# Side-chain swaps in a minibinder against an ascorbate-specific EIIA protein

A loop histidine, flanked by a tyrosine, an arginine and a partly hydrophobic helix, marks this site on the ascorbate-specific PTS system EIIA component from Gammaproteobacteria.

Target sequence: MINEIISRKNINLQVDAADWREAMCAAGKLLVAGGYTTQAYTDEMITAVETLGPYIVVAPGIALAHSRPALSVLKTGISLATLAKPVNFGSEENDPVSIVFGLCATDSNSHIEIISQLVNFLDEENSAPFLQHCQSVEDVYQAINNVNQGA

Starting 76-residue minibinder: MSPEELKKILRKLKFIANGALSEDGFKVAEKADEALKKYPDDEEKLKKIAKEIIEELYKIYGKPSRELDKLKKKLQ

A model of the two together, with the target as the first chain:
Amino acid sequence: MINEIISRKNINLQVDAADWREAMCAAGKLLVAGGYTTQAYTDEMITAVETLGPYIVVAPGIALAHSRPALSVLKTGISLATLAKPVNFGSEENDPVSIVFGLCATDSNSHIEIISQLVNFLDEENSAPFLQHCQSVEDVYQAINNVNQGA
Amino acid sequence: MSPEELKKILRKLKFIANGALSEDGFKVAEKADEALKKYPDDEEKLKKIAKEIIEELYKIYGKPSRELDKLKKKLQ
């Protein structure tokens, strides 16, 4: 049973970000501070979007910031930065973005249960609006980490 | 199972595929997206494609997943 996919310290709500690069940095800073990655991983994520376009915007309003497993990843984990004001990443279908997850993995499959639990949480109709407006880290922590109990 | 329930499953599979952090995962996510666009009301085709995608995701991730197992059971 996976009860905790995201630590309270990896959640920062209603962040001021002027653009998508600052939004990516917000999610990346949480991974650095938590000991999940070095700063290089945040730089790698930003470079990937500059090179490949906004492929990380995976659903309306939601970005899953990530890069390939690399030496910059020290342990597998996820962060969440929600934005006080939405920003455009350049995704015609899914912009603007207000919910930015940062995902890092030490290998190609250590993160599958994190993704599985997250998708179940986001499948609930009210989850995205809840994340967009919530100002309580504890409420977000409980909601994300408890999504699969009893389902 | 209704087409609406099958489309929800395909959206979950698309998200899981995008999370694989690989080109193979991206291709599987596109397959899910194409199915949602081409067959929005075709229960049989949505179910067949969802089953195919689940098997592809098992191969891509290479390890057990509670969520994939759960979705596979729903499609039986």
């Amino acid at each position: 049973m996976i009860n905790e996919i995201i630590s309270r310290k990896n959640i920062n709500l209603q962040v001021d970000a002027a653009d998508w690069r600052e939004a990516m940095c917000a999610a990346g800073k949480l991974l650095v501070a938590g000991g999940y990655t070095t700063q290089a991983y945040t730089d790698e994520m930003i470079t990937a979007v500059e090179t490949l376009g906004p492929y990380i915007v995976v659903a309306p309003g939601i970005a899953l910031a990530h890069s390939r497993p690399a030496l910059s990843v020290l342990k597998t984990g996820i962060s969440l930065a929600t934005l006080a004001k939405p920003v455009n990443f350049g995704s015609e279908e899914n912009d603007p973005v207000s919910i930015v997850f940062g995902l890092c993995a030490t290998d190609s499959n250590s993160h599958i249960e994190i993704i599985s639990q997250l998708v179940n949480f986001l499948d609930e109709e009210n989850s995205a609006p809840f994340l967009q407006h919530c100002q309580s880290v504890e409420d977000v922590y409980q909601a994300i980490n408890n999504v699969n109990q009893g389902a | 199972m209704s087409p609406e329930e099958l489309k929800k499953i395909l959206r979950k599979l698309k998200f899981i595929a995008n999370g694989a952090l690989s080109e193979d995962g991206f291709k599987v996510a596109e397959k899910a997206d194409e199915a949602l666009k081409k067959y929005p009301d075709d229960e049989e085709k949505l179910k067949k494609i969802a089953k195919e995608i689940i098997e592809e995701l098992y191969k891509i991730y290479g390890k057990p997943s509670r969520e994939l197992d759960k979705l596979k059971k729903k499609l039986q």

All structures and changes in binding came from computation, not experiment. Each variant was made from, and compared with, the best design so far, called the baseline. Swaps always refer to the binder.

## F15V and A20M

In binder helix 1, Phe15 lay against target Val58, Leu64, Ile115, Leu118, Val119 and Leu122, while Ala20 grazed target Ser108 and His111. Predicted affinity increased, and both swaps were kept. Val15 retained target Val58, Ile115 and Val119, and Met20 brushed target Arg68. The binder shifted, its Arg11 replacing Lys12 in a salt bridge to target Asp123, so the gain may reflect overall repositioning.

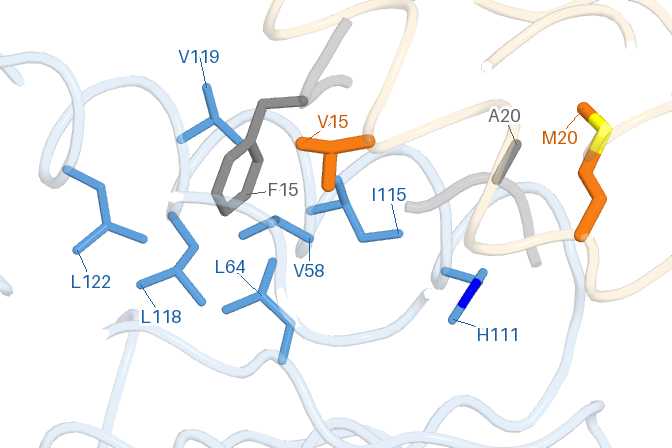
F15V and A20M (old side chains gray, new orange) near target Val58, His111, Ile115 and Val119 (blue). The close-ups each come from a single predicted structure, whose polar contacts are dashed; the discussion ignores those that don't recur across predictions.

## R11E and L21M

Arg11 paired with target Asp123, and loop residue Leu21 contacted target Leu52, His66, Ser67 and Arg68. The swaps decreased predicted affinity. Met21 traded target Leu52 for Tyr55, and Glu11 lost the salt bridge, a plausible cost of facing one acid with another.

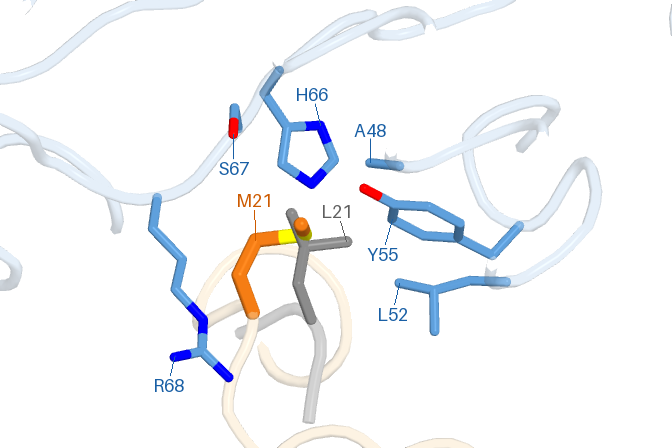
L21M beside target Leu52, Tyr55 and Arg68.

## M20A, L21V, I53V and D69N

Met20 skimmed target Arg68, to which the Leu21 backbone hydrogen-bonded; Ile53 and Asp69 had no stable target contacts. Predicted affinity increased greatly, making this the baseline. Val21 kept the backbone bond and met target Tyr55, while binder Ile16, Tyr61 and Leu68 gained packing against the target helix. A shorter side chain at 21 may have improved seating, but no swap was tested alone.

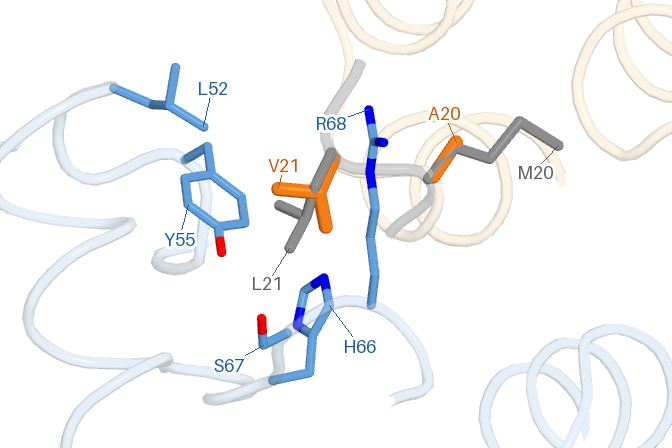
L21V and M20A near target Tyr55, His66 and Arg68.

## N18I, E34K, P64G and S65A

Asn18 lightly touched target Tyr55, Val58 and His66, as loop residue Ser65 did target Asn109 and Ile112. Glu34 and Pro64 lacked steady partners. An increase in predicted affinity carried all four swaps forward. Ile18 packed against target Tyr55, and the Gly64 backbone bonded to target Asn109. Covering the aromatic ring or freeing the loop from proline could have helped.

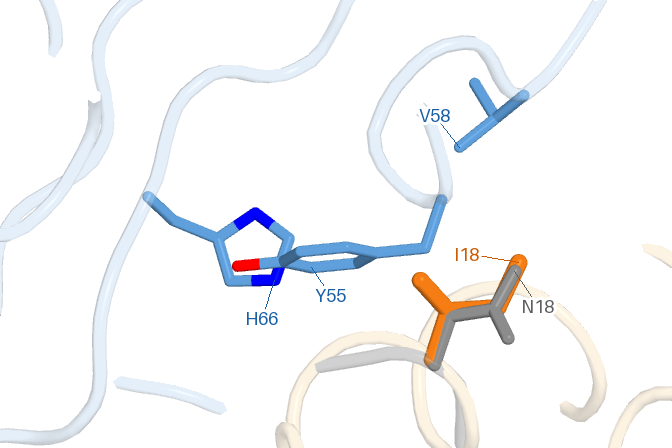
N18I beside target Tyr55, Val58 and His66.

## I16L, V21S, F26M and E67W

Ile16 and Glu67 touched target Ile112, with Glu67 also bonding to target Ser116; Val21 and Phe26 shared target Tyr55. Predicted affinity decreased sharply. Leu16 and Met26 kept their partners, but Ser21 exchanged packing and the bond to target Arg68 for other hydrogen bonds, and Trp67 lost its bond. Links to target Asp123 and Asn109 also disappeared, suggesting widespread loosening.

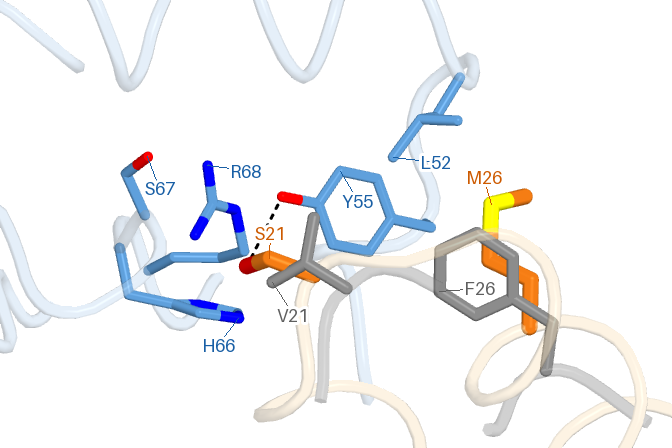
V21S and F26M near target Leu52, Tyr55 and His66.

## K12I, F26H, R66D and E67Q

Lys12 hydrogen-bonded to target Ser116 and Asn120, and Phe26 covered target Leu52 and Tyr55. In helix 4, Arg66 paired with target Glu113, and Glu67 with target Ser116. A large decrease in predicted affinity followed. Those polar links vanished, and His26 only grazed target Tyr55. Reduced packing and an acidic Asp66 near target Glu113 were likely costs.

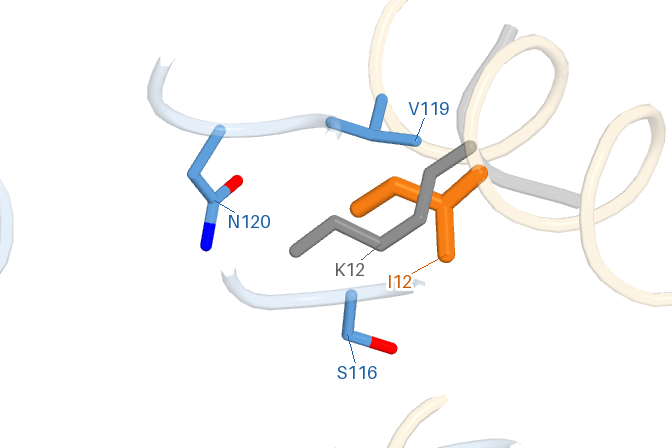
K12I facing target Ser116, Val119 and Asn120.

## K12L and K37Y

Lys12 bonded to target Ser116 and Asn120, and Lys37 in helix 2 bridged to target Glu93. Predicted affinity was essentially unchanged, and the baseline stood. Leu12 rested on target Ile115, Ser116 and Val119, while Tyr37 found no partner. The lysines' polar contacts were perhaps dispensable, or offset by packing.

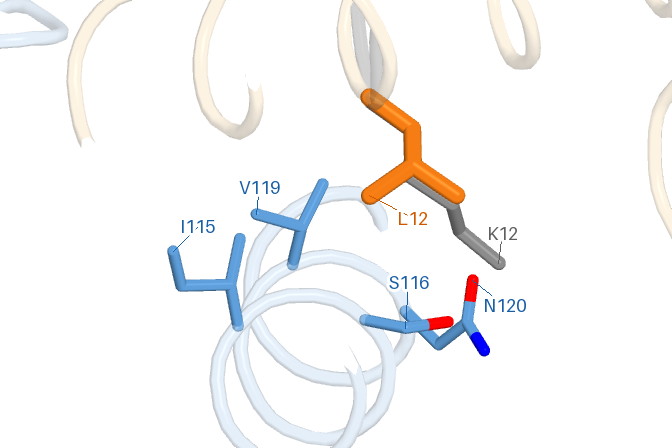
K12L near target Ile115, Ser116 and Val119.

## V21M and G62N

Val21 nestled against target Tyr55, Ser67 and Arg68, whereas loop residue Gly62 made no lasting contact. Predicted affinity decreased steeply. The binder could not be placed reliably, so contacts offered no explanation.

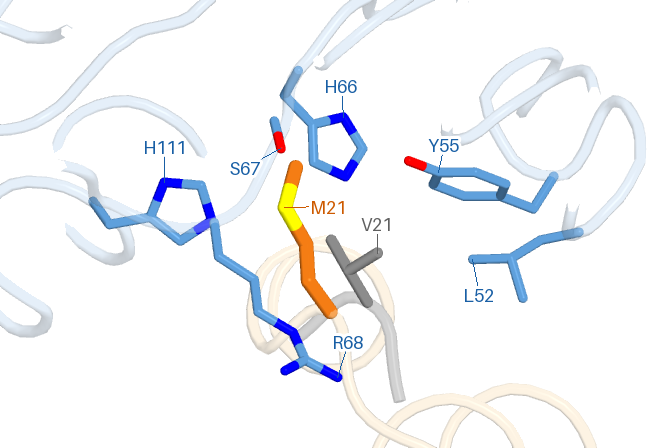
V21M, overlaid on the baseline pose, near target Tyr55 and Arg68.

## K12A, V21Y, F26D and G64L

Lys12 engaged target Ser116, Val119 and Asn120, Val21 and Phe26 met target Tyr55, and Gly64 bonded to target Asn109. This combination greatly decreased predicted affinity. No dependable binding geometry emerged, leaving crowding at 21 and charge at 26 as conjectures.

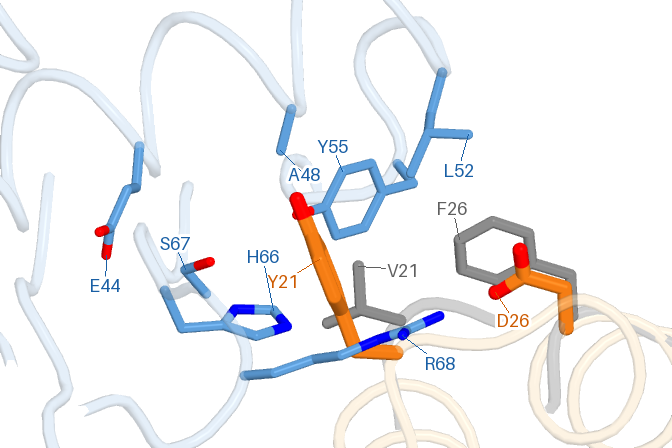
V21Y and F26D, overlaid on the baseline pose, near target Leu52, Tyr55 and Arg68.

## K12T and G64E

Lys12 reached target Ser116 and Asn120, and the Gly64 backbone reached target Asn109. Predicted affinity held about level, and neither swap was kept. Thr12 touched only target Ser116, again suggesting that the lysine's bonds were optional. Glu64 preserved the backbone bond, which evidently did not require glycine.

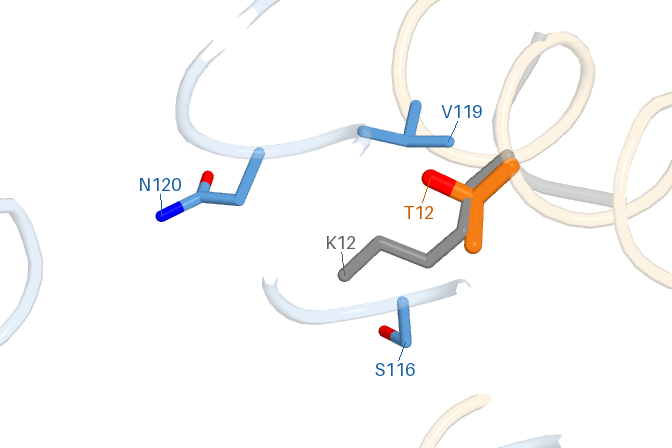
K12T beside target Ser116, Val119 and Asn120.

## K12I, V15F, S22I and L36I

Lys12 and Val15 shared target Val119, and Val15 also met target Ile115. Ser22 skimmed target Arg68; Leu36 had no stable partner. Predicted affinity decreased markedly. Ile12 lacked the lysine's hydrogen bonds, and Phe15 exchanged target Ile115 for Val58 and Leu64. These changes did not clearly explain so large a loss.

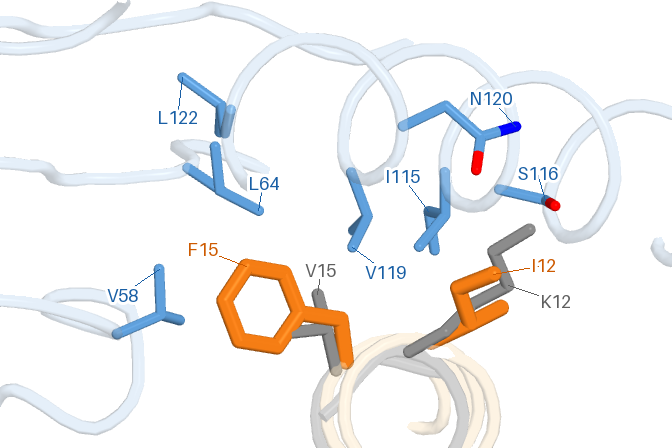
V15F and K12I near target Val58, Leu64, Ser116 and Val119.

## K14I, V15I, I16F and A20D

Val15 and Ile16 covered target Ile112, Ile115 and Val119, while Lys14 and Ala20 brushed target Val58 and Arg68, respectively. The result was a large decrease in predicted affinity. Ile15 and Phe16 reached additional residues, but links to target Asp123 and Asn109 broke. Extra bulk may have displaced helix 1.

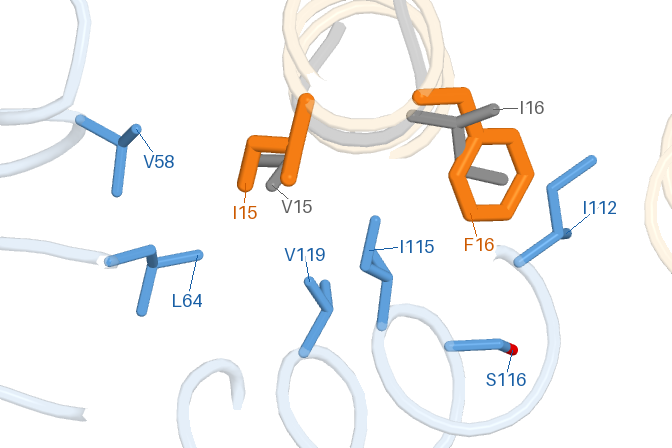
V15I and I16F facing target Val58, Ile112 and Ile115.

## K8E and K12R

Lys8 lay just within reach of target Asp123, and Lys12 bonded to target Ser116 and Asn120. Predicted affinity decreased strongly. Arg12 kept both bonding partners, while Glu8 put negative charge beside target Asp123. Repulsion was a plausible cause, although the arginine could also have contributed.

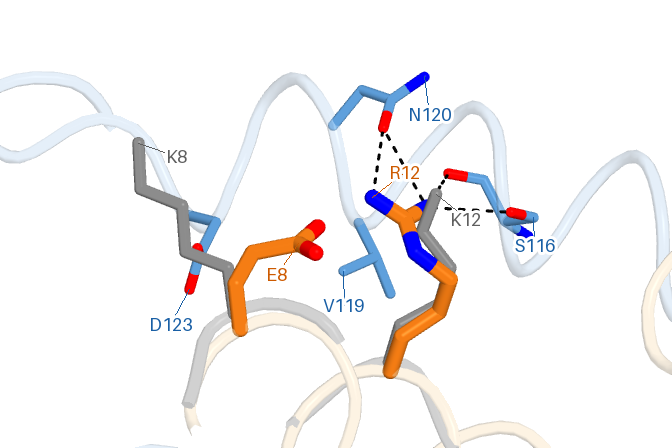
K12R and K8E near target Ser116, Asn120 and Asp123.

## R11A, K12T, F26L and R66P

Arg11 and Arg66 bridged to target Asp123 and Glu113, Lys12 bonded to the target helix, and Phe26 covered target Leu52 and Tyr55. Together the swaps sharply decreased predicted affinity. Leu26 kept its partners, but both salt bridges and the backbone bonds to target Asn109 were lost. As Thr12 had been tolerated, removing the arginines seemed more costly.

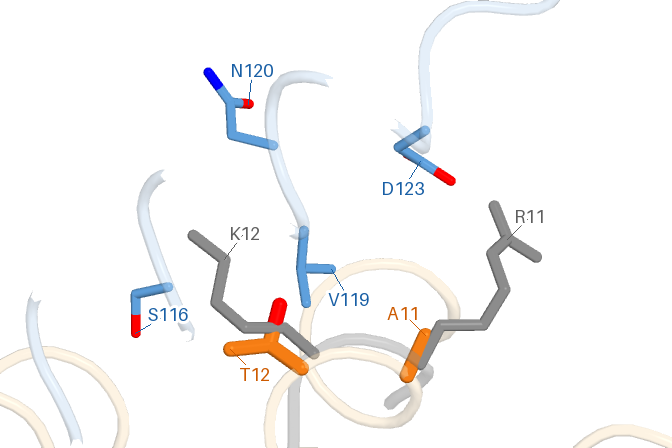
K12T and R11A beside target Ser116 and Asp123.

## V15I, I18W, A20Y and A65N

Val15 contacted target Ile115 and Val119, and Ile18 target Tyr55; both alanines made only glancing contacts. Predicted affinity showed a large decrease. Trp18 added target Val58, and Asn65 bonded to target Asn109 while binder Gly64 lost that link. The enlarged side chains may have fitted poorly despite their added contacts.

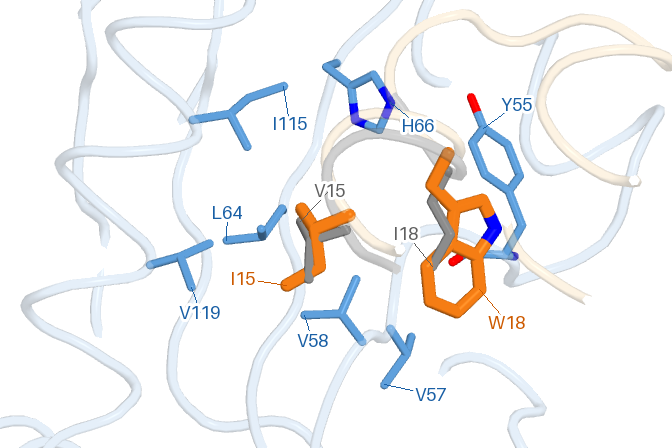
V15I and I18W near target Tyr55, Val58 and Ile115.

## K12R, G19A, V21Y and F26Y

Lys12 bonded to target Ser116 and Asn120, and the Gly19 backbone to target His111; Val21 and Phe26 adjoined target Tyr55. Predicted affinity decreased greatly. Arg12 and Tyr26 kept similar contacts, and Ala19 added target Ile115. Tyr21 reached target Ala48 and Leu52 but lost the bond to target Arg68, suggesting that its ring was too large.

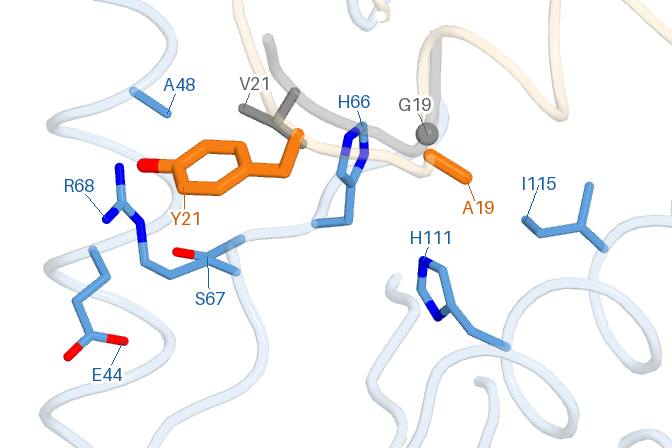
V21Y and G19A near target Ala48, Arg68 and His111.

## K12R, G19A, G64P and A65F

Lys12, Gly19 and Gly64 bonded along the target helix, where Ala65 grazed Asn109 and Ile112. There was a steep decrease in predicted affinity. Arg12 turned to target Asp123, and Ala19 and Phe65 gained packing, but binder Pro64 and Arg66 made no bonds to target Asn109. Proline, rigid and lacking an amide hydrogen, may have disrupted the loop.

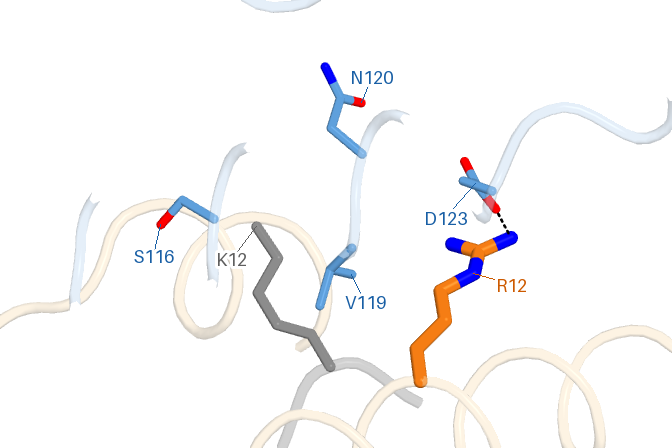
K12R facing target Val119 and Asp123.

## G19A, A20T, V21G and S22G

Gly19 bonded to target His111, and Val21 lay against target Tyr55, Ser67 and Arg68, with Ala20 and Ser22 skimming that arginine. Predicted affinity decreased. Ala19 switched to target His66, and the Thr20 and Gly21 backbones bonded to target Arg68. These bonds apparently could not replace the valine's packing.

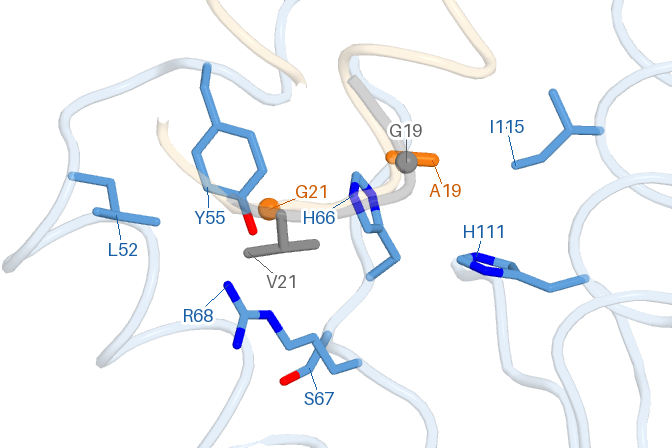
V21G and G19A near target His66, Arg68 and His111.

## V15F, V21L, A65S and K74A

Val15 met target Ile115 and Val119, and Val21 target Tyr55, Ser67 and Arg68; Ala65 and Lys74 had little or no contact. Predicted affinity stayed about the same, leaving the baseline in place. Phe15 reached target Val58 and Leu64, and Leu21 target Leu52 and His66, while binder Ile18 left target Tyr55. Gains and losses may have balanced.

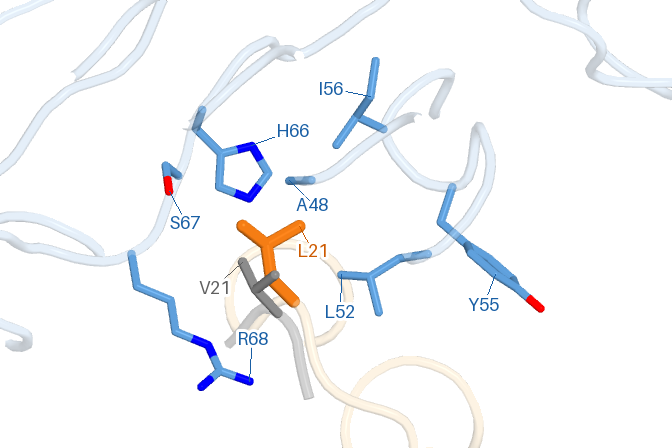
V21L beside target Leu52, His66 and Arg68.

## F15V, N18I, L21V, E34K, I53V, P64G, S65A and D69N in combination

The fourth variant, carrying these accumulated swaps, was the best overall, with a confidently modelled interface and predicted affinity far above the start.

Final sequence: MSPEELKKILRKLKVIAIGAVSEDGFKVAEKADKALKKYPDDEEKLKKIAKEVIEELYKIYGKGARELNKLKKKLQ

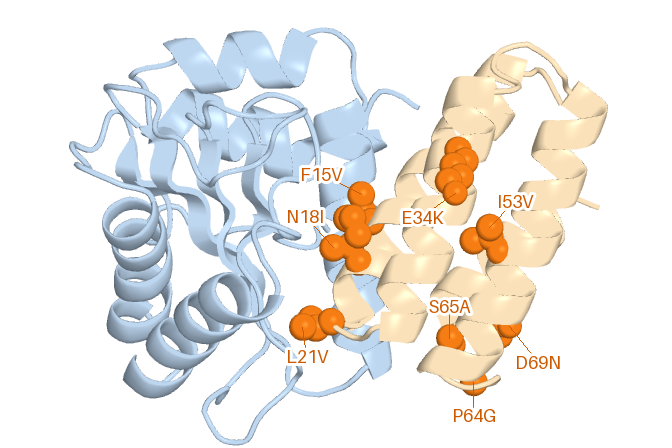
The final complex, with the target pale blue, the binder pale orange and side chains differing from the start as orange spheres.

Because swaps came in groups, individual preferences remained inferences. The predictions favored compact hydrophobic residues on helix 1 and the following loop: Val15 and Ile16 against target Ile112, Ile115 and Val119, and Ile18 and Val21, joined by Phe26, around target Tyr55. They also favored backbone bonds from Gly19 to target His111, Val21 to target Arg68, and positions 64 and 66 to target Asn109. Arg11 and Arg66 complemented target Asp123 and Glu113, and Glu67 bonded to target Ser116.

Leucine or threonine at 12, glutamate at 64, and Phe15 together with Leu21 were tolerated. The predictions disfavored variants with acids at 8, 11 or 66, proline at 64 or 66, a replacement for Gly19 or Phe26, or several enlarged residues on helix 1. At 21, they preferred valine or leucine to methionine, tyrosine, serine or glycine.